# Mutations in a nanobody designed against THO6

The target was THO complex subunit 6 (THO6) from Arabidopsis thaliana.

Target sequence: MYGDATNWNEDEYRESILKEREIETRTVFRTAWAPPARISNPDAFVVASSDGTLAFHSLNSLVSQSASFGYSKGQDVMVAEPERVVRAHEGPAYDVKFYGEDEDALLLSCGDDGRVRGWKWREFAESDVSLHLKENHLKPLLELINPQHKGPWGALSPMPEINAMSVDPQSGSVFTAAGDSCAYCWDVESGKIKMTFKGHSDYLHTVVSRSSASQILTGSEDGTARIWDCKTGKCVKVIGSQDKKSRLRVSSMALDGSESWLVCGQGKNLALWNLPASECVQTIPIPAHVQDVMFDEKQILTVGAEPLLRRFDLNGALLSQIHCAPCSVFSISLHPAGVVAVGGYGGIVDVISQFGSHLCTFRSSSL

Starting nanobody, numbered sequentially along the chain: DVQLVESGGGLVQAGGSLRLSCAASGFTFERYFMYWGRQAPGKGREWVSGIKYSGSQTYYADSVKGRFTISRDNAKNTLYLQMNNLKPEDTALYYCARWSKGDSTMDYWGQGTQVTVSS

Predicted starting complex, target first:
């Protein structure tokens, strides 16, 4: 409806502008592809956002919504209705992972409130769509709560945020990277901490499990990555610069399928390590700060503070570069079929085919 | 060099209000948890309030809950304590402190600003 000035209202216009700005200022911190669903539940993924919500989306539904979206409404990017949404955290939701591989998997999330919460994926995904207008009907099955620390004069620490999680499929353990400079191993059944990994001098950005060696790896704001023995909790290796004047945070890490190759995103560089040799074999300069990395077999995918998804081989050669709708990208999620979801600033998610074409681009609607 | 400089103290009647400020320099302020503490004459130090980096979590000692409000402005590198409904028991030297990264303790604090609440 063009030019309906006779119905214009100053307060309603202000409210519409404020709502539009709220949607546009959100950030997607993590996307995750759901495990194989039942026959009637096609490729699905979850979006964790800065407003503390988890939103379930179906690729088929997104394509259908995209086909009927009217760009004449003054929006550059479609606002998609999720199949399901829950408020998982007070403050941002930073990471999501699946605990288990079949339909009985738990959907785990962590966030700024220092909690891990978990739902049965089947119940989360198979809920009646008409109920998504109701707030918080699905209660979490699981809650893990970070420790607060006692300090001088009776002070308690702030609740340390949980920035990242890793699930070790062999042991069934959940590992967390926390804002108190520690990583934790959790017993999911009891909700208790089994092991504390203390040694970093600044908060942790990332944690990766290395099942074959009973290890985890942590990346920190202190400029180092560390390798820890899960059985003893002791640090067995420190990787990266220890020079406090020029230290750059280790923002993301990934292992290849063999668990012999490690890629670290550190500042504006990718550092490629061969772990058996304990050698950094390659450093790849990136024009923007690295925010996520992963392996696709022997290729490295990376995103950062720029609107690009880059792919490199192990020799550092750029294999592809795809423009992404978010101007700053925080998450890469790779489906086994080669489909990639990226998410970032503005609440925007791009879904990119194995051939580099954009399947859909959207902002996730939330509560 | 880390510096924390408090201001805004003074003499106030019971029931009154004061706003304390703490100017921080020499470190990346927005990446640290920050605290207010106080020390009454002839008594030990006491924790008052704490705040997480973004202001998303705030913490208060039981003696000040509902009366004091901690806040921060990361663009100005400044920590605040709004003190309302002041009582004579609130008379103390108030200081801001920085929570250590890596250890569960406070590693730097300022010289403090005096708050005196008269009956």
């Amino acid at each position: 409806m063009y030019g309906d000035a006779t119905n214009w209202n100053e307060d309603e216009y202000r409210e519409s502008i404020l709502k539009e700005r709220e949607i546009e200022t959100r950030t997607v911190f993590r996307t995750a592809w759901a495990p194989p669903a039942r026959i009637s539940n096609p490729d699905a993924f979850v979006v964790a956002s800065s407003d503390g919500t988890l939103a379930f989306h179906s690729l088929n539904s997104l394509v259908s919504q995209s086909a009927s979206f009217g760009y004449s409404k003054g929006q550059d990017v479609m606002v998609a209705e999720p199949e399901r949404v829950v408020r998982a955290h007070e403050g941002p939701a930073y990471d999501v992972k699946f605990y288990g591989e079949d339909e009985d998997a738990l959907l785990l999330s962590c966030g700024d409130d220092g909690r891990v919460r978990g739902w049965k994926w089947r119940e989360f995904a198979e809920s009646d769509v008409s109920l998504h207008l109701k707030e918080n009907h699905l209660k979490p099955l699981l809650e893990l709560i970070n420790p607060q620390h006692k300090g001088p004069w009776g002070a308690l620490s702030p609740m340390p945020e949980i920035n990242a999680m890793s699930v070790d499929p062999q042991s069934g353990s959940v590992f967390t990277a926390a804002g108190d400079s520690c990583a934790y191993c959790w017993d999911v059944e009891s909700g208790k901490i089994k092991m504390t990994f203390k040694g970093h001098s600044d908060y942790l950005h990332t944690v990766v499990s290395r099942s074959s060696a009973s290890q985890i790896l942590t990346g920190s704001e202190d400029g180092t990555a560390r390798i820890w023995d899960c059985k003893t909790g002791k640090c067995v290796k420190v990787i990266g610069s220890q020079d406090k004047k020029s230290r750059l945070r280790v923002s993301s890490m990934a292992l290849d399928g063999s668990e012999s190759w490690l890629v670290c995103g550190q500042g504006k560089n990718l550092a490629l390590w061969n772990l058996p040799a304990s050698e950094c074999v390659q450093t790849i300069p990136i024009p923007a700060h690295v925010q996520d990395v992963m392996f696709d077999e022997k290729q490295i995918l990376t995103v950062g503070a720029e609107p690009l998804l880059r792919r490199f081989d192990l020799n550092g050669a750029l294999l592809s570069q795809i423009h992404c709708a978010p101007c700053s990208v925080f998450s890469i999620s790779l489906h086994p079929a080669g489909v990639v979801a990226v998410g970032g600033y503005g609440g925007i998610v791009d879904v990119i085919s194995q051939f580099g074409s954009h399947l859909c681009t959207f902002r996730s609607s939330s509560l | 060099d880390v510096q924390l400089v408090e201001s805004g103290g003074g003499l106030v009647q019971a029931g009154g209000s004061l706003r304390l400020s703490c100017a921080a320099s020499g470190f990346t302020f927005e990446r640290y948890f920050m605290y207010w503490g106080r020390q009454a004459p002839g008594k030990g130090r006491e924790w008052v309030s704490g705040i997480k980096y973004s202001g998303s979590q705030t913490y208060y000692a039981d003696s000040v809950k509902g009366r004091f409000t901690i806040s921060r402005d990361n663009a100005k590198n400044t920590l605040y304590l709004q003190m309302n409904n002041l009582k004579p028991e609130d008379t103390a030297l108030y200081y801001c402190a920085r929570w250590s990264k890596g250890d569960s303790t406070m590693d730097y604090w300022g010289q403090g600003t005096q708050v005196t609440v008269s009956s």

All structures and binding outcomes described here were computed predictions rather than measurements.

## Step 1: Tyrosine in place of Lys52, methionine in place of Trp99

Once tyrosine stood in place of Lys52 in CDR2 and methionine in place of Trp99 in CDR3, predicted affinity was lower. Lys52 had formed salt bridges with the target's Asp112 and Glu161, while Trp99 had rested against its Gly151 and Ser157. The variant could not be placed reliably, so its contacts were unknown. Removing a positive charge beside two acids may have hurt, but neither mutation was tested alone. The starting design remained the template.

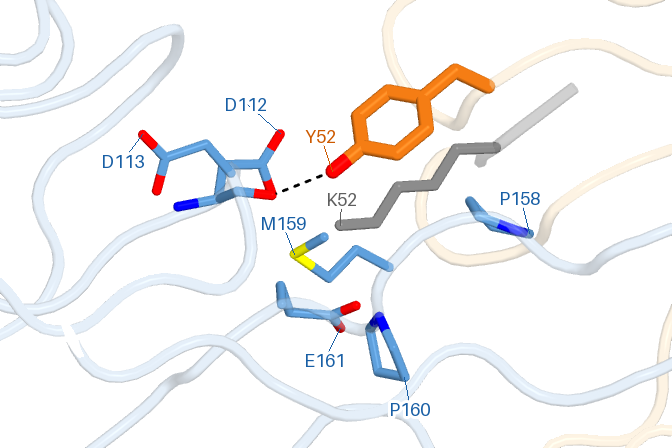
Tyrosine (orange) in place of Lys52 (gray), with target residues in blue, including Asp112, Pro158 and Glu161. Throughout, dashed lines are the polar contacts of just the one model drawn; a bond that most other predictions lack is treated as absent in the text.

## Step 2: Asparagine in place of Tyr53, tryptophan in place of Met106

With asparagine in place of Tyr53 in CDR2 and tryptophan in place of Met106 in CDR3, computed affinity held about steady. Position 53 traded a hydrogen bond to the target's Glu161 for one to Asp112. Tryptophan lay against target Pro152 and Trp153, as methionine had. Gains and losses elsewhere may have balanced, and neither mutation was kept.

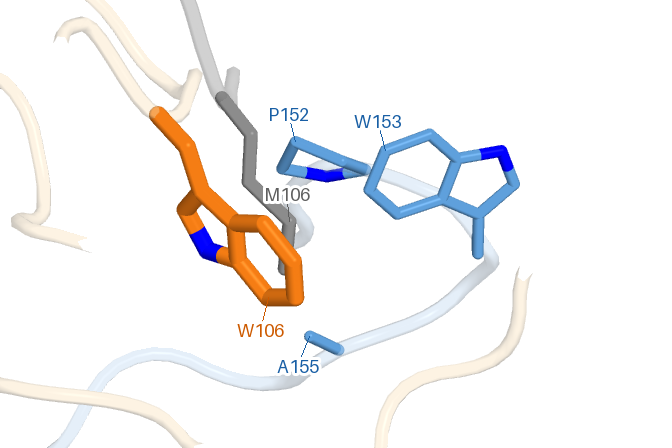
Tryptophan in place of Met106, with target Pro152, Trp153 and Ala155.

## Step 3: Valine in place of Met106

Swapped into the template, valine in place of Met106 did little to alter predicted binding. The shorter side chain kept contact with the target's Trp153 but lost Pro152, suggesting that a small hydrophobic residue could do about as much as methionine. The template was unchanged.

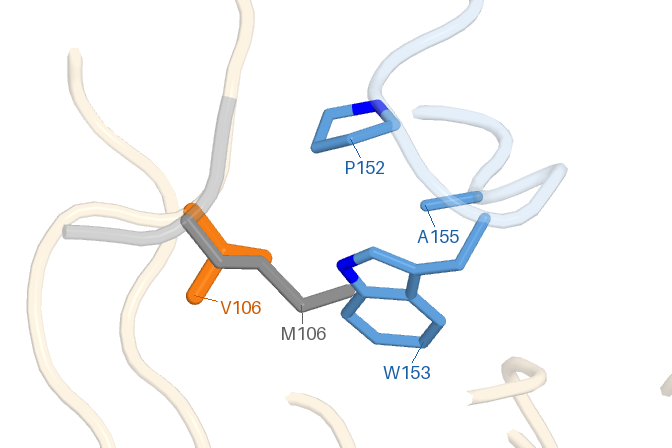
Valine in place of Met106, with target Pro152, Trp153 and Ala155.

## Step 4: Arginine in place of Gln57, phenylalanine in place of Met106

The variant with arginine in place of Gln57 in CDR2 and phenylalanine in place of Met106 was predicted to bind better. Glutamine had hydrogen-bonded to the backbone of target Asp112. Arginine instead formed a salt bridge with Glu90 and lay against Asp113, bringing positive charge to an acidic patch of the target.

Phenylalanine kept methionine's contacts and added target Ala155, while the nanobody's Trp47, Ala97 and Trp109 gained packing against target Trp153. Either mutation could have supplied the improvement, and both entered the template.

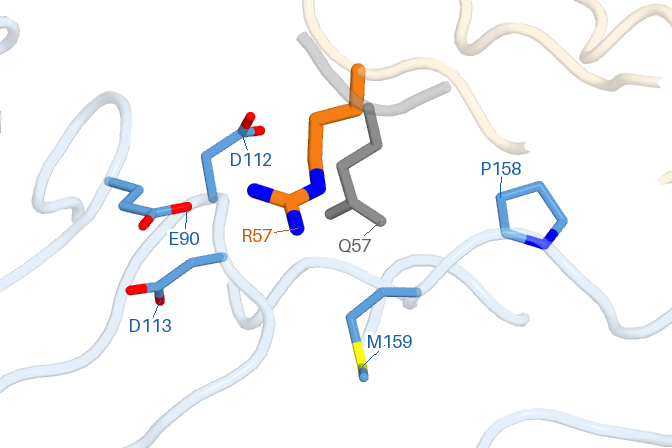
Arginine in place of Gln57, with target residues including Glu90, Asp112 and Asp113.

## Step 5: Leucine in place of Ser104

Leucine in place of Ser104 in CDR3 had an unfavorable effect on modelled binding. Serine had only grazed the target loop from His149 to Pro152, whereas leucine settled against His149. However, the nanobody's Lys52 lost its salt bridge to target Glu161, and Tyr59 lost contact with target Pro158. Such losses may have outweighed the gains, and serine stayed.

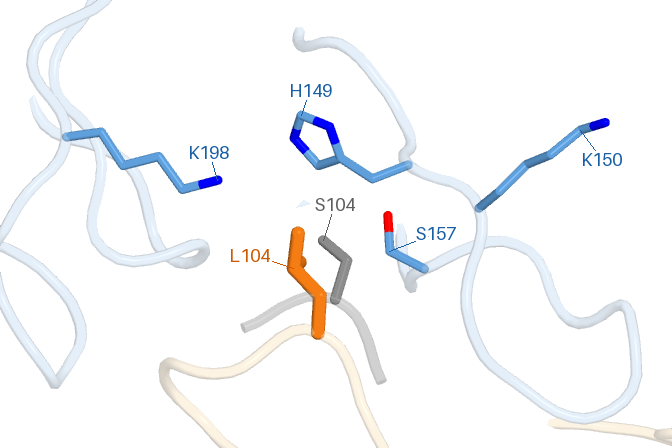
Leucine in place of Ser104, with target residues including His149 and Lys198.

## Step 6: Isoleucine in place of Tyr59

Isoleucine in place of Tyr59 in CDR2 pushed predicted binding essentially neither up nor down. It preserved contact with the target's Pro158 but lacked the hydroxyl that had bonded to the backbone of Met159. The nanobody's Lys52 picked up a hydrogen bond to that backbone, perhaps compensating. The template kept tyrosine.

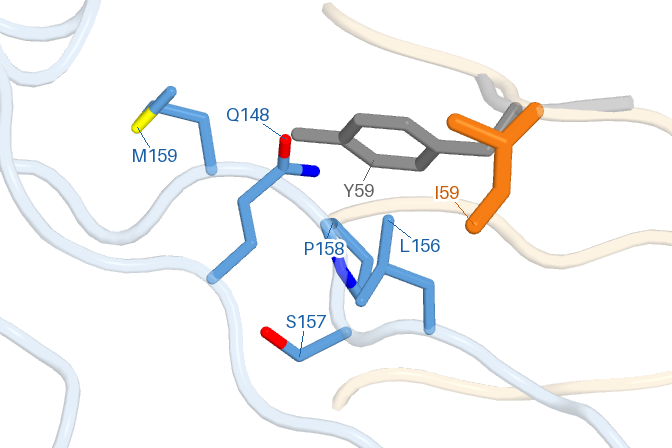
Isoleucine in place of Tyr59, with target residues including Pro158 and Met159.

## Step 7: Tryptophan in place of Phe106

Once tryptophan was in place of Phe106, expected affinity was far lower. Phenylalanine had fitted against the target's Pro152, Trp153 and Ala155, but the variant gave no dependable binding geometry. The larger ring may have crowded this site. Yet tryptophan had been tolerated in step 2, so any crowding presumably depended on the surrounding sequence. Phenylalanine was retained.

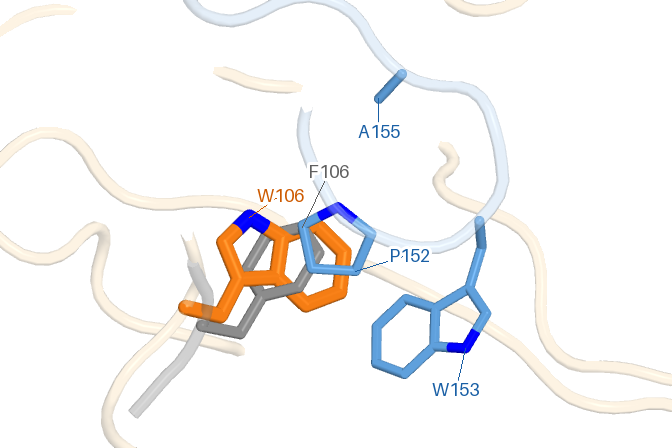
Tryptophan in place of Phe106, with target Pro152, Trp153 and Ala155.

## Step 8: Tryptophan in place of Ser104

With tryptophan in place of Ser104, predicted affinity went up. Where serine had scarcely reached the target, the indole ring met both His149 and Lys198. A broad aromatic face suits a histidine ring and a lysine's hydrocarbon chain, which may explain the advantage over leucine, which had engaged only His149. The mutation joined the template.

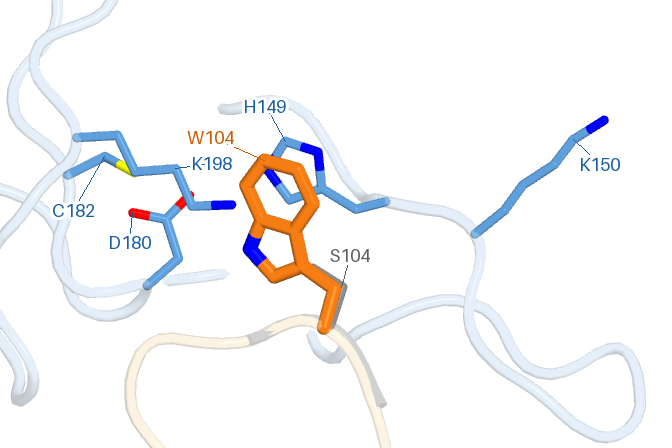
Tryptophan in place of Ser104, with target residues including His149, Cys182 and Lys198.

## Step 9: Tyrosine in place of Phe33

Introduced into the template, tyrosine in place of Phe33 in CDR1 left computed binding about the same. The ring still lay on the target's Pro158, and its new hydroxyl bonded to Glu161. Meanwhile the nanobody's Lys52 lost its salt bridge and hydrogen bond to target Asp112, possibly cancelling the benefit. Tyrosine was not adopted.

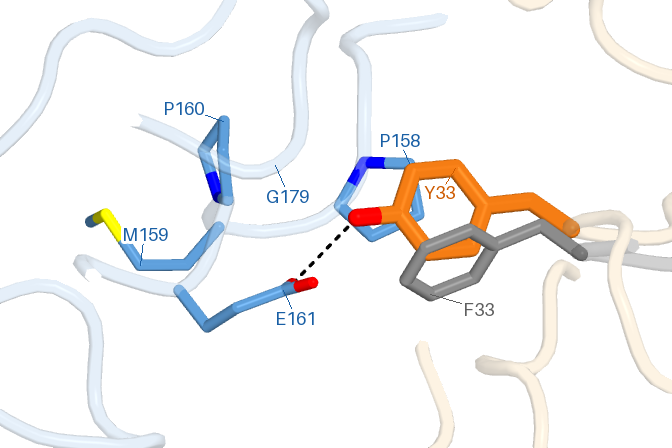
Tyrosine in place of Phe33, with target residues including Pro158 and Glu161.

## Step 10: Alanine in place of Thr105

The variant with alanine in place of Thr105 in CDR3 was predicted to bind worse. Both residues touched the target's Pro152. Elsewhere, the nanobody's Trp104 gained contacts with target Asp180 and Cys182, while framework Tyr95 lost contact with target Trp153. These mixed changes did not clearly explain the decline. Threonine stayed.

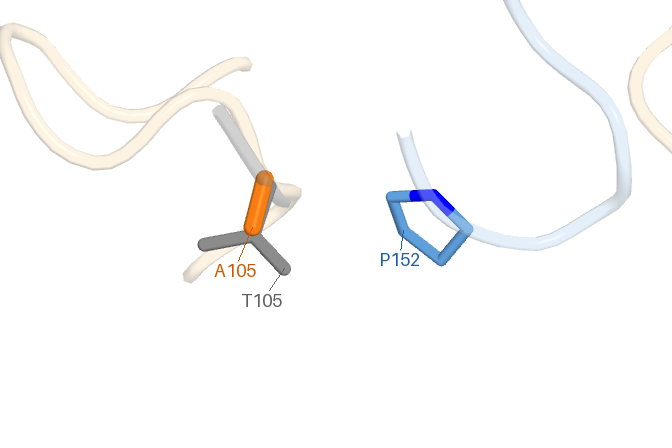
Alanine in place of Thr105, with target Pro152.

## Step 11: Histidine in place of Phe33

The computed effect on binding of histidine in place of Phe33 was favorable. The smaller, more polar ring kept the contact with target Pro158. The nanobody's Tyr35 gained contact with target Ala155, although Lys52 lost its salt bridge to target Asp112. The contacts offered no clear reason for the gain. Histidine entered the template.

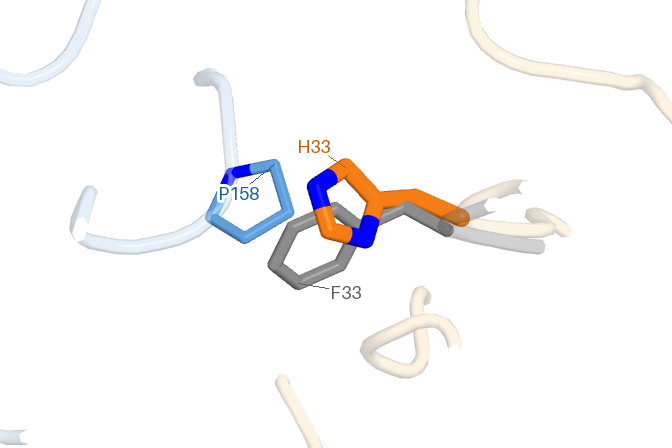
Histidine in place of Phe33, with target Pro158.

## Step 12: Histidine in place of Arg57, glutamine in place of Asp103

Together, histidine in place of Arg57 and glutamine in place of Asp103 in CDR3 pushed predicted binding downward. Arginine's salt bridge and hydrogen bond to target Glu90 gave way to glancing contact with Glu90 and Asp112. Asp103 had brushed the target's Lys198, whereas glutamine made no lasting contact. Each mutation removed a charge complementary to the nearby target surface, so either might have been responsible. Neither was kept.

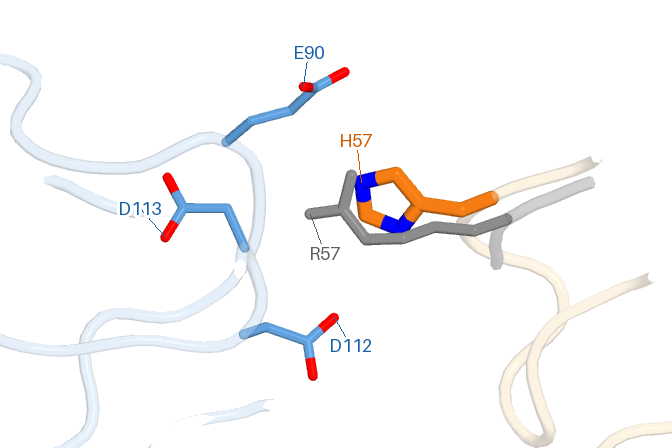
Histidine in place of Arg57, with target Glu90, Asp112 and Asp113.

## Step 13: Isoleucine in place of His33

Once isoleucine was in place of His33, modelled affinity was essentially unchanged. Isoleucine also rested on the target's Pro158, suggesting that a ring was unnecessary. The nanobody's Asp103 gained a salt bridge to target Lys198, while Tyr35 and Phe106 lost contact with target Ala155. The template kept histidine.

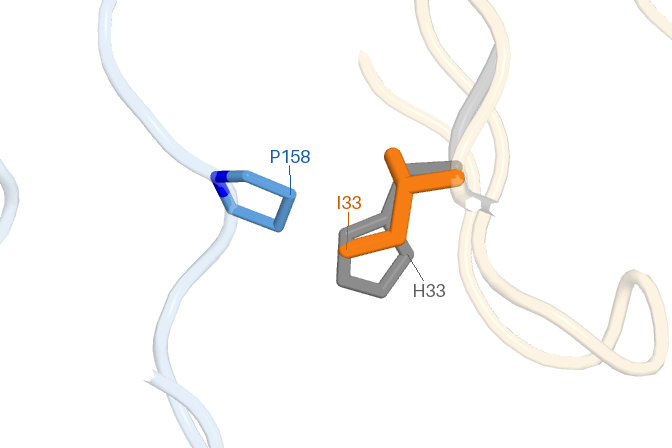
Isoleucine in place of His33, with target Pro158.

## Step 14: Lysine in place of Arg57

With lysine in place of Arg57, predicted affinity held roughly steady. Lysine gave up arginine's contacts with target Glu90 and Asp113 and found no stable partner. Those contacts therefore seemed dispensable, although positive charge near the acidic patch may still have mattered. Arginine was retained.

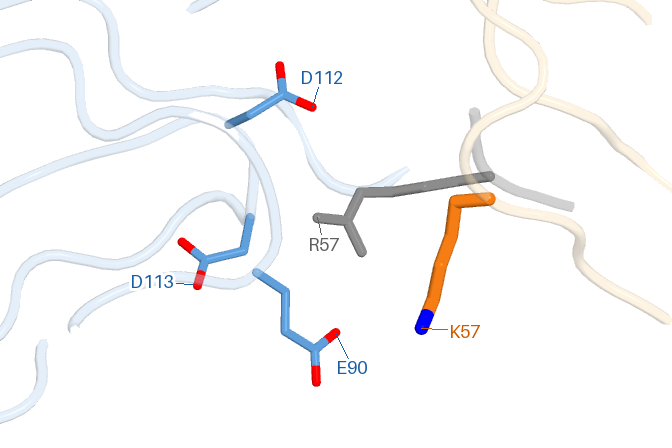
Lysine in place of Arg57, with target Glu90, Asp112 and Asp113.

## The design with His33, Arg57, Trp104 and Phe106

The best design was the template from step 11, predicted to bind far better than the starting nanobody. It carried histidine in place of Phe33, arginine in place of Gln57, tryptophan in place of Ser104 and phenylalanine in place of Met106, and its interface was modelled with confidence.

Final sequence: DVQLVESGGGLVQAGGSLRLSCAASGFTFERYHMYWGRQAPGKGREWVSGIKYSGSRTYYADSVKGRFTISRDNAKNTLYLQMNNLKPEDTALYYCARWSKGDWTFDYWGQGTQVTVSS

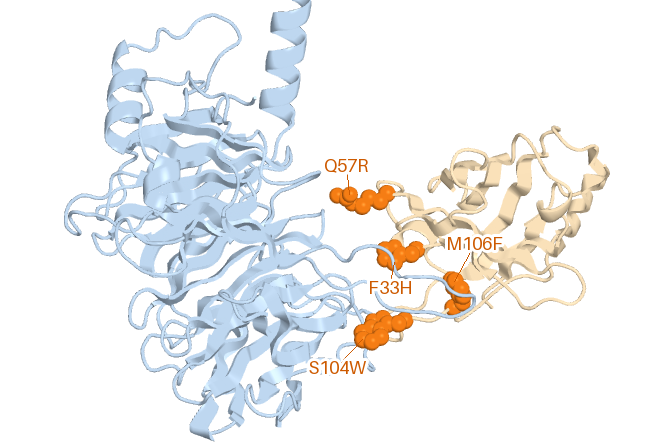
The final complex, with THO6 in pale blue, the nanobody in pale orange and the mutated side chains as orange spheres.

## What the predictions favored

The predictions favored a largely aromatic surface around the target loop from His149 to Met159. The nanobody's Arg45, Trp47, Tyr95, Ala97, Phe106 and Trp109 surrounded target Trp153, while His33, Tyr35 and Tyr59 covered target Pro158. In the nanobody, tryptophan was preferred at position 104, threonine at 105 and phenylalanine at 106, with histidine or isoleucine serving at 33.

Around this core, the favored designs set positive side chains against the target's acids: Lys52 near Glu161, arginine or lysine at 57 near Glu90, and Arg31 and Lys101 near Asp202.

The predictions argued against leucine at 104, alanine at 105 and especially tryptophan in place of Phe106. They also disfavored the paired replacements of Lys52 and Trp99, and of Arg57 and Asp103. An added contact did not reliably improve predicted binding when others were lost alongside it.